# Mutational analysis of a minibinder against a DUF1885 family protein

The target is a DUF1885 family protein from Metabacillus arenae. Its site spans helices and adjoining loops, mixing aromatic and aliphatic side chains with several lysines. All structures and binding effects here are model predictions, untested by experiment.

Target sequence: MASYAFIKLGEADTGFSREDLLHYIQYYKEITSKTGQQLDWGYENAAFPYDVDDVDDHLVLASKERGYYKIFLSVQQKDENEQKHTYIQVFLPEKATHGDKGKANEFCKFIAKKVKGELHLFSGKVMSFNKK

Starting 90-residue binder: NKNEERIAEIIVDFIFDIVEKFDDDDEDEELDKIASLFARLFAKHPNLFPLFKKEMKKRMEERGASFSFRIMEFIDKIIDKYEELAKKNQ

A model of the two together, with the target as the first chain:
Amino acid sequence: MASYAFIKLGEADTGFSREDLLHYIQYYKEITSKTGQQLDWGYENAAFPYDVDDVDDHLVLASKERGYYKIFLSVQQKDENEQKHTYIQVFLPEKATHGDKGKANEFCKFIAKKVKGELHLFSGKVMSFNKK
Amino acid sequence: NKNEERIAEIIVDFIFDIVEKFDDDDEDEELDKIASLFARLFAKHPNLFPLFKKEMKKRMEERGASFSFRIMEFIDKIIDKYEELAKKNQ
């Protein structure tokens, strides 16, 4: 079943772009590769089993690894009451696997913490990382 | 030896417990302090470091893709700090 989660950014974050989102995903991949290297282990594909493609107005994380398929990420703007709101959407297509859902949950939490956003998970649970 | 192997296992168990409890972005400074403490522990007991790495590798192999990003970030901090301390002692 296709589903999505999203991260709502604060009003001050109107400049957040797809390039910023790509940077966070690449950072995630870099850190997981570093851990595998430091532990003398070929773990990097197991921890981040996707190739990252920046296409049109979204990111596609696609895998050829068994147990993974695809995750879609996008940055969207929505006008509400004369104010623009930025959302980061994480979309699981119908063919998404349990592996994809697990990584998508990890990406959601990681990104929401980095941008200090309000995370609305696939389950409907809301987690806020806004202002302390 | 067996005692050092058991101590390394306990350290890894403790790290998993700590990271599970630190899910706040204010925790980055606290995690940095804790990583420094573990790095100094390994500097004083260098036989534990390779056993720690071996146990961490074992845990990652068992958990695969479900192994949390926060734990990987924290391990990287500990190892970086330990290696810096080891260079200073040469």
């Amino acid at each position: 079943m296709a589903s999505y989660a999203f991260i709502k950014l604060g009003e001050a974050d109107t400049g957040f772009s797809r390039e910023d989102l790509l940077h966070y995903i690449q950072y995630y991949k870099e850190i997981t590769s570093k851990t595998g290297q430091q532990l003398d282990w070929g773990y990097e594909n197991a921890a981040f089993p996707y190739d990252v493609d920046d296409v049109d107005d979204h990111l596609v994380l696609a895998s050829k690894e068994r147990g993974y398929y695809k995750i879609f990420l996008s940055v969207q703007q929505k006008d509400e009451n004369e104010q623009k709101h930025t959302y980061i959407q994480v979309f699981l297509p119908e063919k998404a696997t349990h592996g994809d859902k697990g990584k998508a949950n990890e990406f959601c939490k990681f990104i929401a913490k980095k941008v200090k956003g309000e995370l609305h998970l696939f389950s409907g649970k809301v987690m806020s990382f806004n202002k302390k | 030896n067996k005692n050092e192997e058991r101590i390394a296992e306990i350290i890894v168990d403790f790290i998993f417990d700590i990271v599970e409890k630190f899910d706040d972005d204010d925790e980055d400074e606290e995690l940095d302090k804790i990583a420094s403490l573990f790095a100094r522990l390994f500097a004083k007991h260098p036989n534990l470091f390779p056993l720690f790495k071996k146990e961490m590798k074992k845990r990652m192999e068992e958990r695969g893709a479900s192994f949390s990003f926060r734990i990987m970030e924290f391990i990287d901090k500990i190892i970086d700090k330990y290696e810096e301390l080891a260079k200073k002692n040469q």

Mutations are always in the binder. Each variant is compared with the template, the best design so far, which changes only where stated.

## 1. D25→Q and F69→R

Loop residue D25 rests against target K113, while F69, in helix 4, packs against target Y27, Y28, I31, T32 and F110. Predicted affinity is lower, and the variant has no reliable binding pose. Placing a charge in that largely hydrophobic patch is the likelier cause, though neither mutation is isolated.

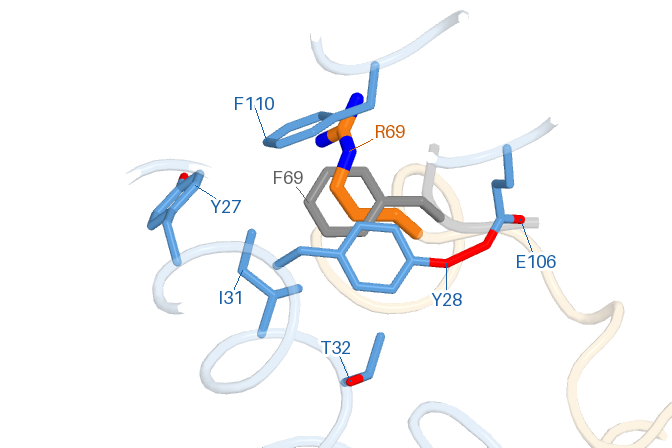
F69→R beside target Y27, Y28, I31 and F110, with the old side chain gray, the new one orange and target residues blue. Throughout, dashed lines are the polar contacts of just the one model drawn; the description keeps to bonds found in a majority of the models.

## 2. E73→Q and D76→E

In helix 4, E73 grazes target Y27 and I31, and D76 contacts target K34 and hydrogen-bonds to T35. The variant scores about the same. Q73 remains peripheral, while the longer E76 trades the T35 bond for a salt bridge to target K34, perhaps an even exchange.

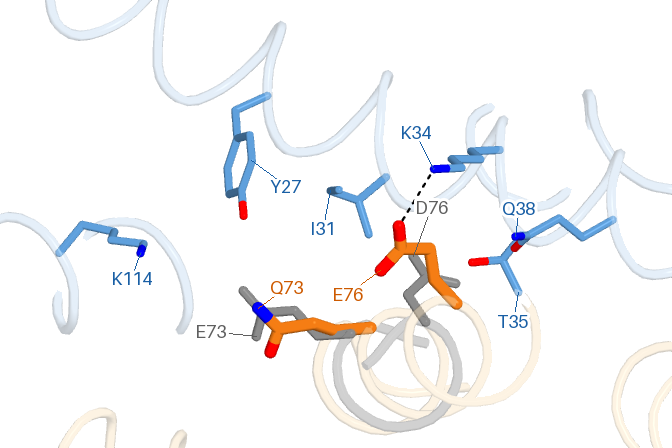
D76→E and E73→Q with target Y27, I31, K34 and T35.

## 3. M72→Y

M72, in helix 4, lies against target T32 and T35, its backbone hydrogen-bonding to T35. Tyrosine is superior by the score and enters the template. It keeps these contacts and reaches target A47, while binder I75 gains contact with T35. The larger ring probably fills the space more completely.

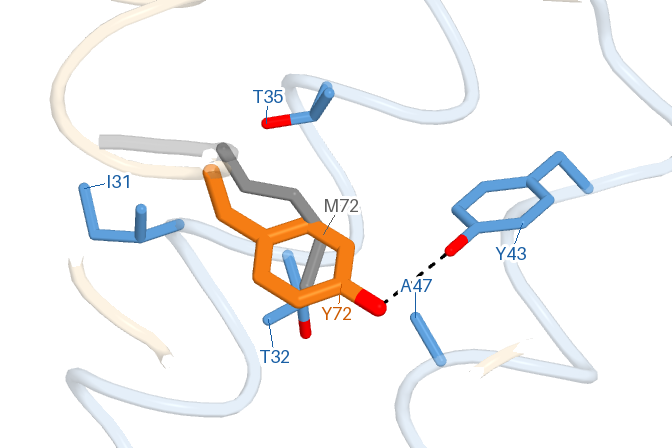
M72→Y with target T32, T35 and A47.

## 4. R70→Y and E73→W

In helix 4, R70 sits near the like-charged target K113, and E73 now hydrogen-bonds to target Y27. Predicted affinity is essentially unchanged. Y70 packs against target K113 and W73 against I31, but the Y27 bond disappears, as does contact between binder F69 and target T32. Gains and losses may cancel.

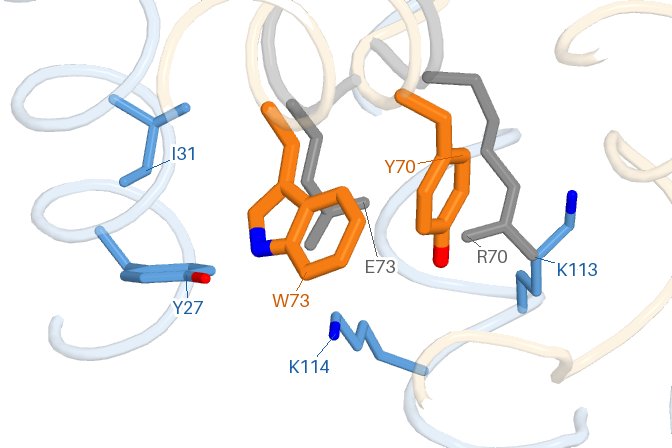
E73→W and R70→Y with target Y27, I31 and K113.

## 5. D25→E and I79→Y

The D25 backbone hydrogen-bonds to target K113, and I79, in helix 4, touches target Q38. This pair is expected to hurt binding. E25 makes no persistent contact, and Y79 reaches no new partner. The lost loop bond may matter, despite a new salt bridge between binder E73 and target K114.

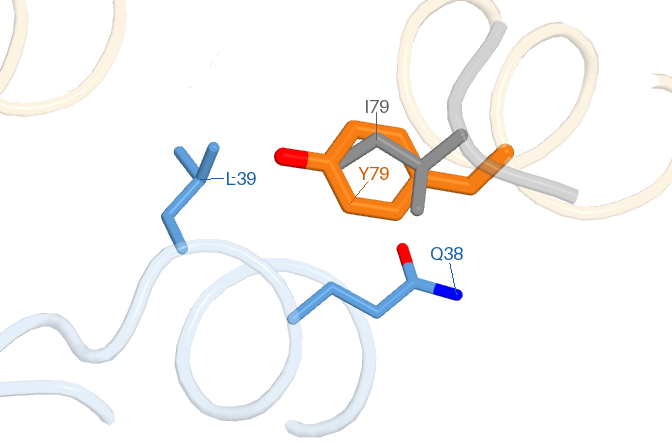
I79→Y with target Q38 and L39.

## 6. D23→N and D76→N

Loop residue D23 hydrogen-bonds to target K113 through its backbone; D76 contacts target K34 and hydrogen-bonds to T35. The score hardly moves. N23 preserves the backbone bond, and N76 bonds to target Q38 instead, suggesting that neither negative charge is essential.

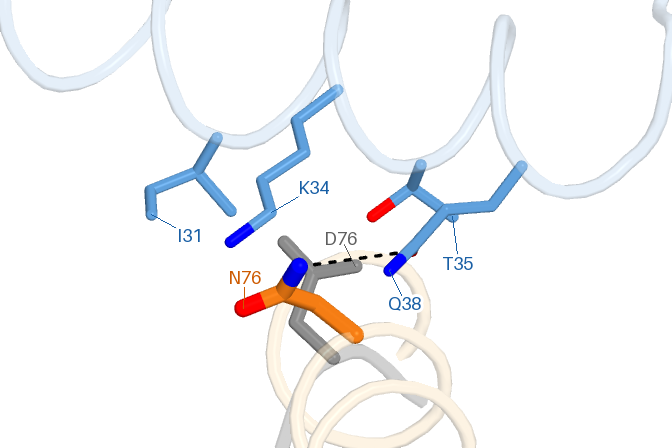
D76→N with target K34, T35 and Q38.

## 7. F69→A and E73→R

F69 occupies the patch around target Y27, Y28, I31 and F110, and E73 bonds to target Y27. Predicted affinity is far lower, with no dependable pose. Alanine cannot fill the ring's space, and arginine may be repelled by target K114. The result agrees with variant 1 in suggesting that F69 anchors the binder.

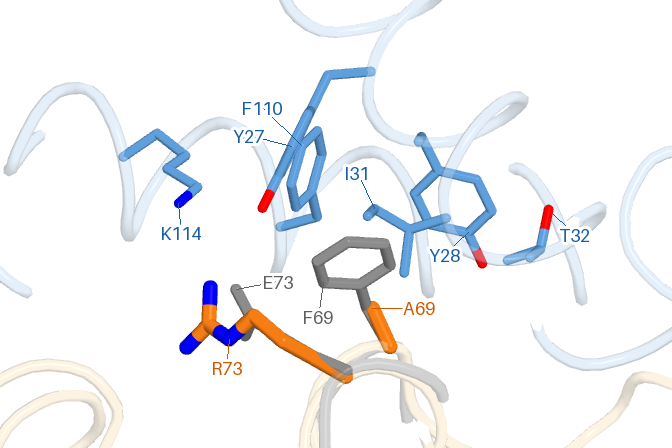
F69→A and E73→R, overlaid on the template's pose, with target Y27, Y28, I31, F110 and K114.

## 8. Y72→F and I79→L

Y72 packs against target T32, T35 and A47, and I79 against target Q38. These conservative changes are inferior by the score. Both residues keep their packing partners, and F72 adds target W41, while binder D76 shifts from target T35 to a K34 salt bridge. A similar shift was tolerated in variant 2, so the contacts offer no clear explanation.

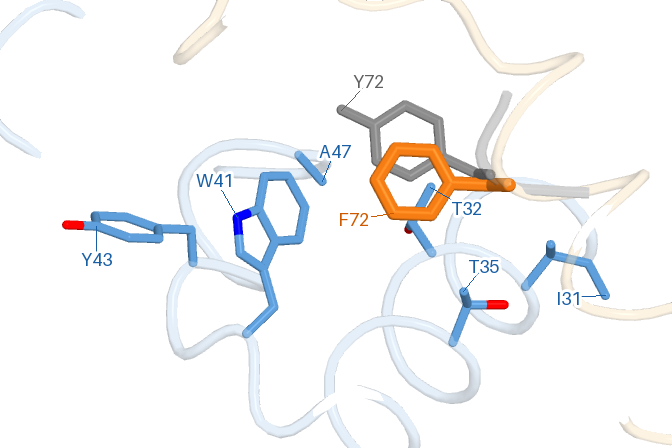
Y72→F with target T32, T35, W41 and A47.

## 9. K53→Y and A65→I

K53, in helix 3, touches target L39 and hydrogen-bonds to the Q38 backbone; loop residue A65 rests on target A46. The variant is far inferior by the score and cannot be placed reliably on the target. A branched residue may crowd the loop, or losing the lysine's bond may be responsible.

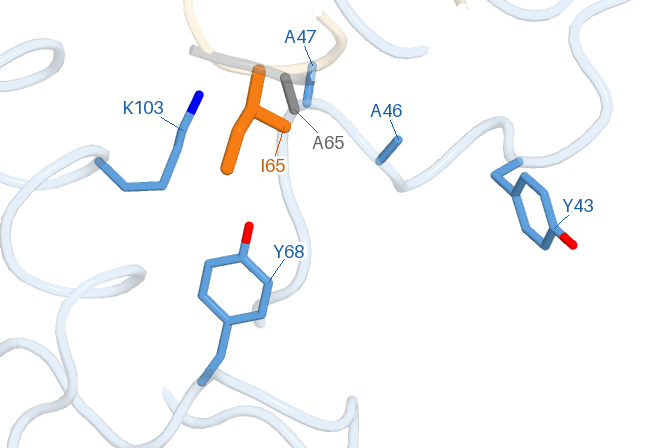
A65→I with target A46, A47, Y68 and K103.

## 10. D23→Y

D23 provides a backbone hydrogen bond to target K113. Tyrosine here is expected to hurt binding. It bonds to target E106 and packs against K109, but the K113 bond is lost, along with that between binder E73 and target Y27. The bulky ring may pull the loop out of position.

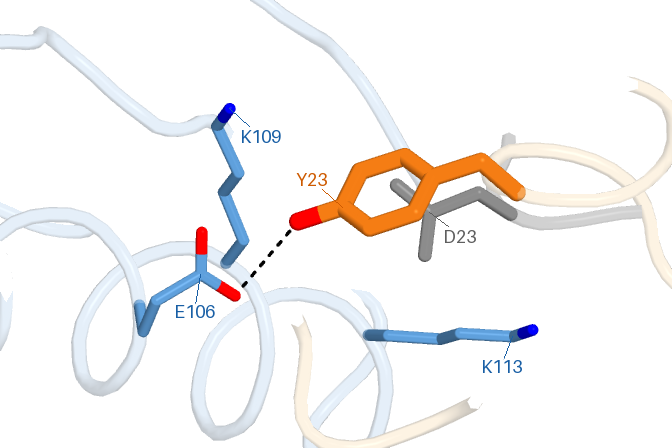
D23→Y with target E106, K109 and K113.

## 11. M60→L and E61→Q

In helix 3, M60 only brushes target L39 and Y43, and E61 has no lasting contact. Predicted affinity is higher, and both mutations join the template. L60 and Q61 each pack against target W41, whose broad ring plausibly suits these uncharged side chains. Binder S66 and F67 also gain hydrogen bonds to target G102 and E106, respectively. Neither mutation can be credited alone.

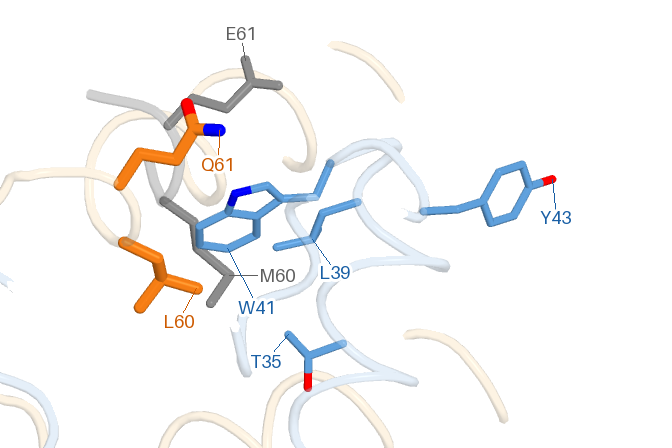
M60→L and E61→Q with target L39, W41 and Y43.

## 12. D23→S and Y72→H

D23 retains its backbone bond to target K113. In this template, Y72 packs against target T32 and T35 and also hydrogen-bonds to K103 and E106. The variant is inferior by the score. S23 barely reaches target K113, and H72 bonds to target Y43 in place of K103 and E106. Binder K57 and S66 lose hydrogen bonds too, suggesting a wider loosening.

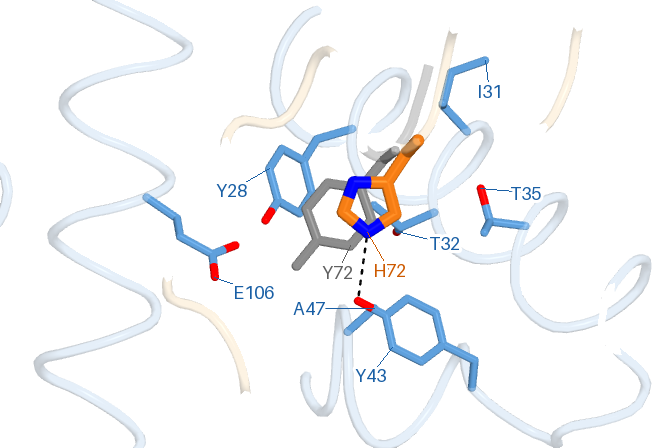
Y72→H with target T32, T35, Y43 and E106.

## 13. D25→P and Y72→H

D25 now has no stable contact, while Y72 spans target T32, T35, K103 and E106. Predicted affinity falls. P25 only skims target K113 and K114; H72 packs against target T32, T35 and Y43 without hydrogen bonds. Binder S66 and F67 lose their bonds as well. Histidine's shorter reach or proline's rigidity could contribute.

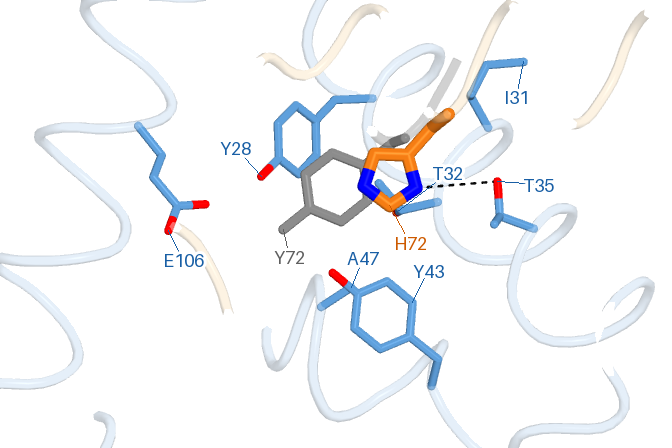
Y72→H with target Y28, T32, T35 and Y43.

## 14. Y72→H and D76→N

Y72 and D76 both contact target T35, with Y72 also bonding to K103 and E106. Together the mutations are expected neither to help nor to hurt. H72 and N76 each hydrogen-bond to target T35, and binder D25 and E73 gain salt bridges to target K114. These may offset the lost K103 and E106 bonds, so histidine's effect appears to depend on context.

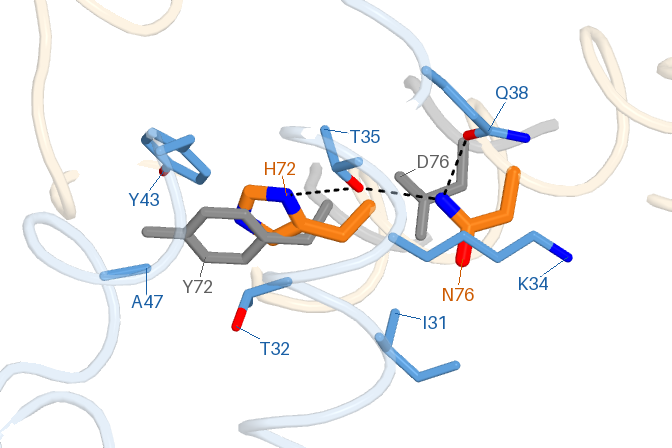
Y72→H and D76→N with target K34, T35, Q38 and Y43.

## 15. Y72→H and I75→F

Y72 and its helix 4 neighbor I75 both lie against target T35. Replacing them lowers predicted affinity. H72 bonds to target Y43, and F75 extends to target Q38 and L39. However, binder K53 and K57 lose interactions with target D40, and binder M56 leaves L39. The added ring may displace helix 3.

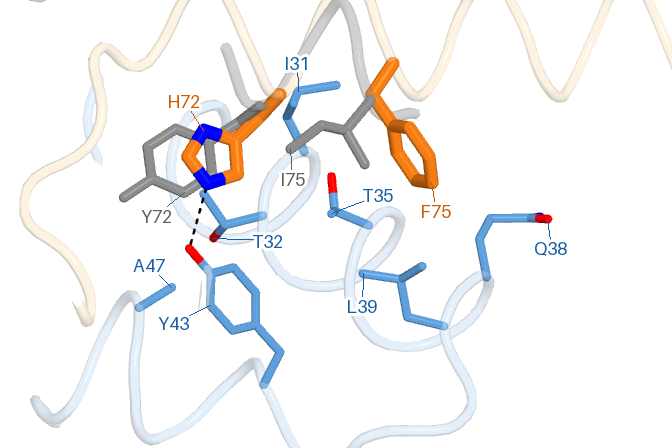
Y72→H and I75→F with target T35, Q38, L39 and Y43.

## 16. A65→G and S66→N

In the loop preceding helix 4, A65 grazes target G102 and E106, and S66 hydrogen-bonds to the target G102 backbone. The pair is expected to help and is carried forward. G65 makes only light contacts, but N66 and the binder G64 backbone both hydrogen-bond to target K103. Glycine's flexibility may let the loop settle around this lysine, outweighing the bonds lost from binder F67 and Y72.

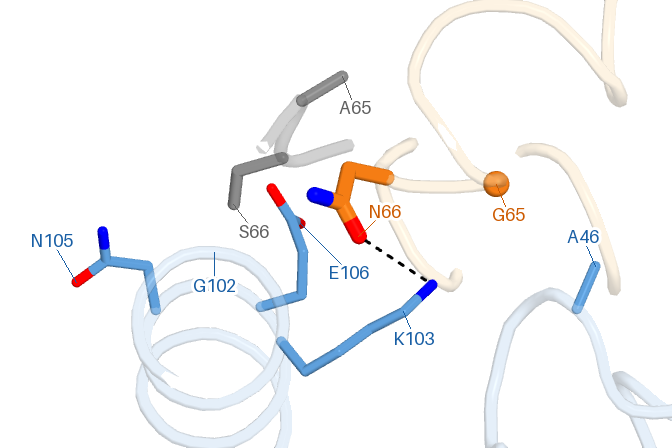
A65→G and S66→N with target A46, G102, K103 and E106.

## Final design and target preferences

Variant 16 is the best overall, combining M60→L, E61→Q, A65→G, S66→N and M72→Y. It is far superior to the start by the score, and its interface is predicted with confidence.

Final binder: NKNEERIAEIIVDFIFDIVEKFDDDDEDEELDKIASLFARLFAKHPNLFPLFKKEMKKRLQERGGNFSFRIYEFIDKIIDKYEELAKKNQ

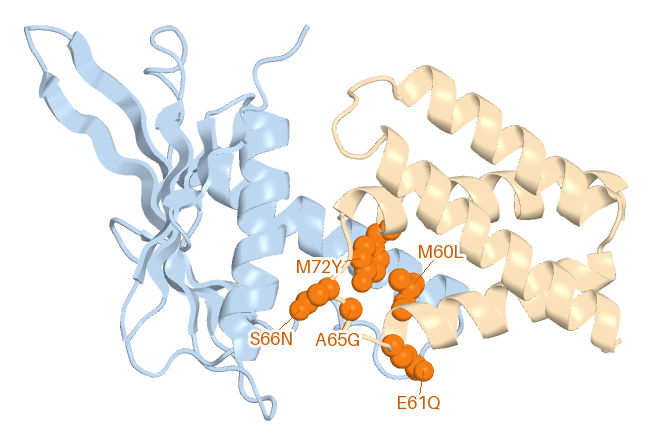
The final complex, with the target pale blue, the binder pale orange and mutated side chains as orange spheres.

The predictions favor a large hydrophobic ring at binder position 69, against target Y27, Y28, I31 and F110, and tyrosine at 72, against target T32, T35 and A47. They also favor leucine and glutamine at 60 and 61 beside target W41, and glycine and asparagine at 65 and 66 near target K103. Binder position 76 accepts several acidic or amide side chains, and 23 suits aspartate or asparagine, which preserve the backbone bond to target K113.

The predictions disfavor tyrosine at binder position 23. Evidence from paired mutations also argues against small or charged residues at 69, added bulk at 53, 65, 75 or 79, and, in most combinations, replacing Y72.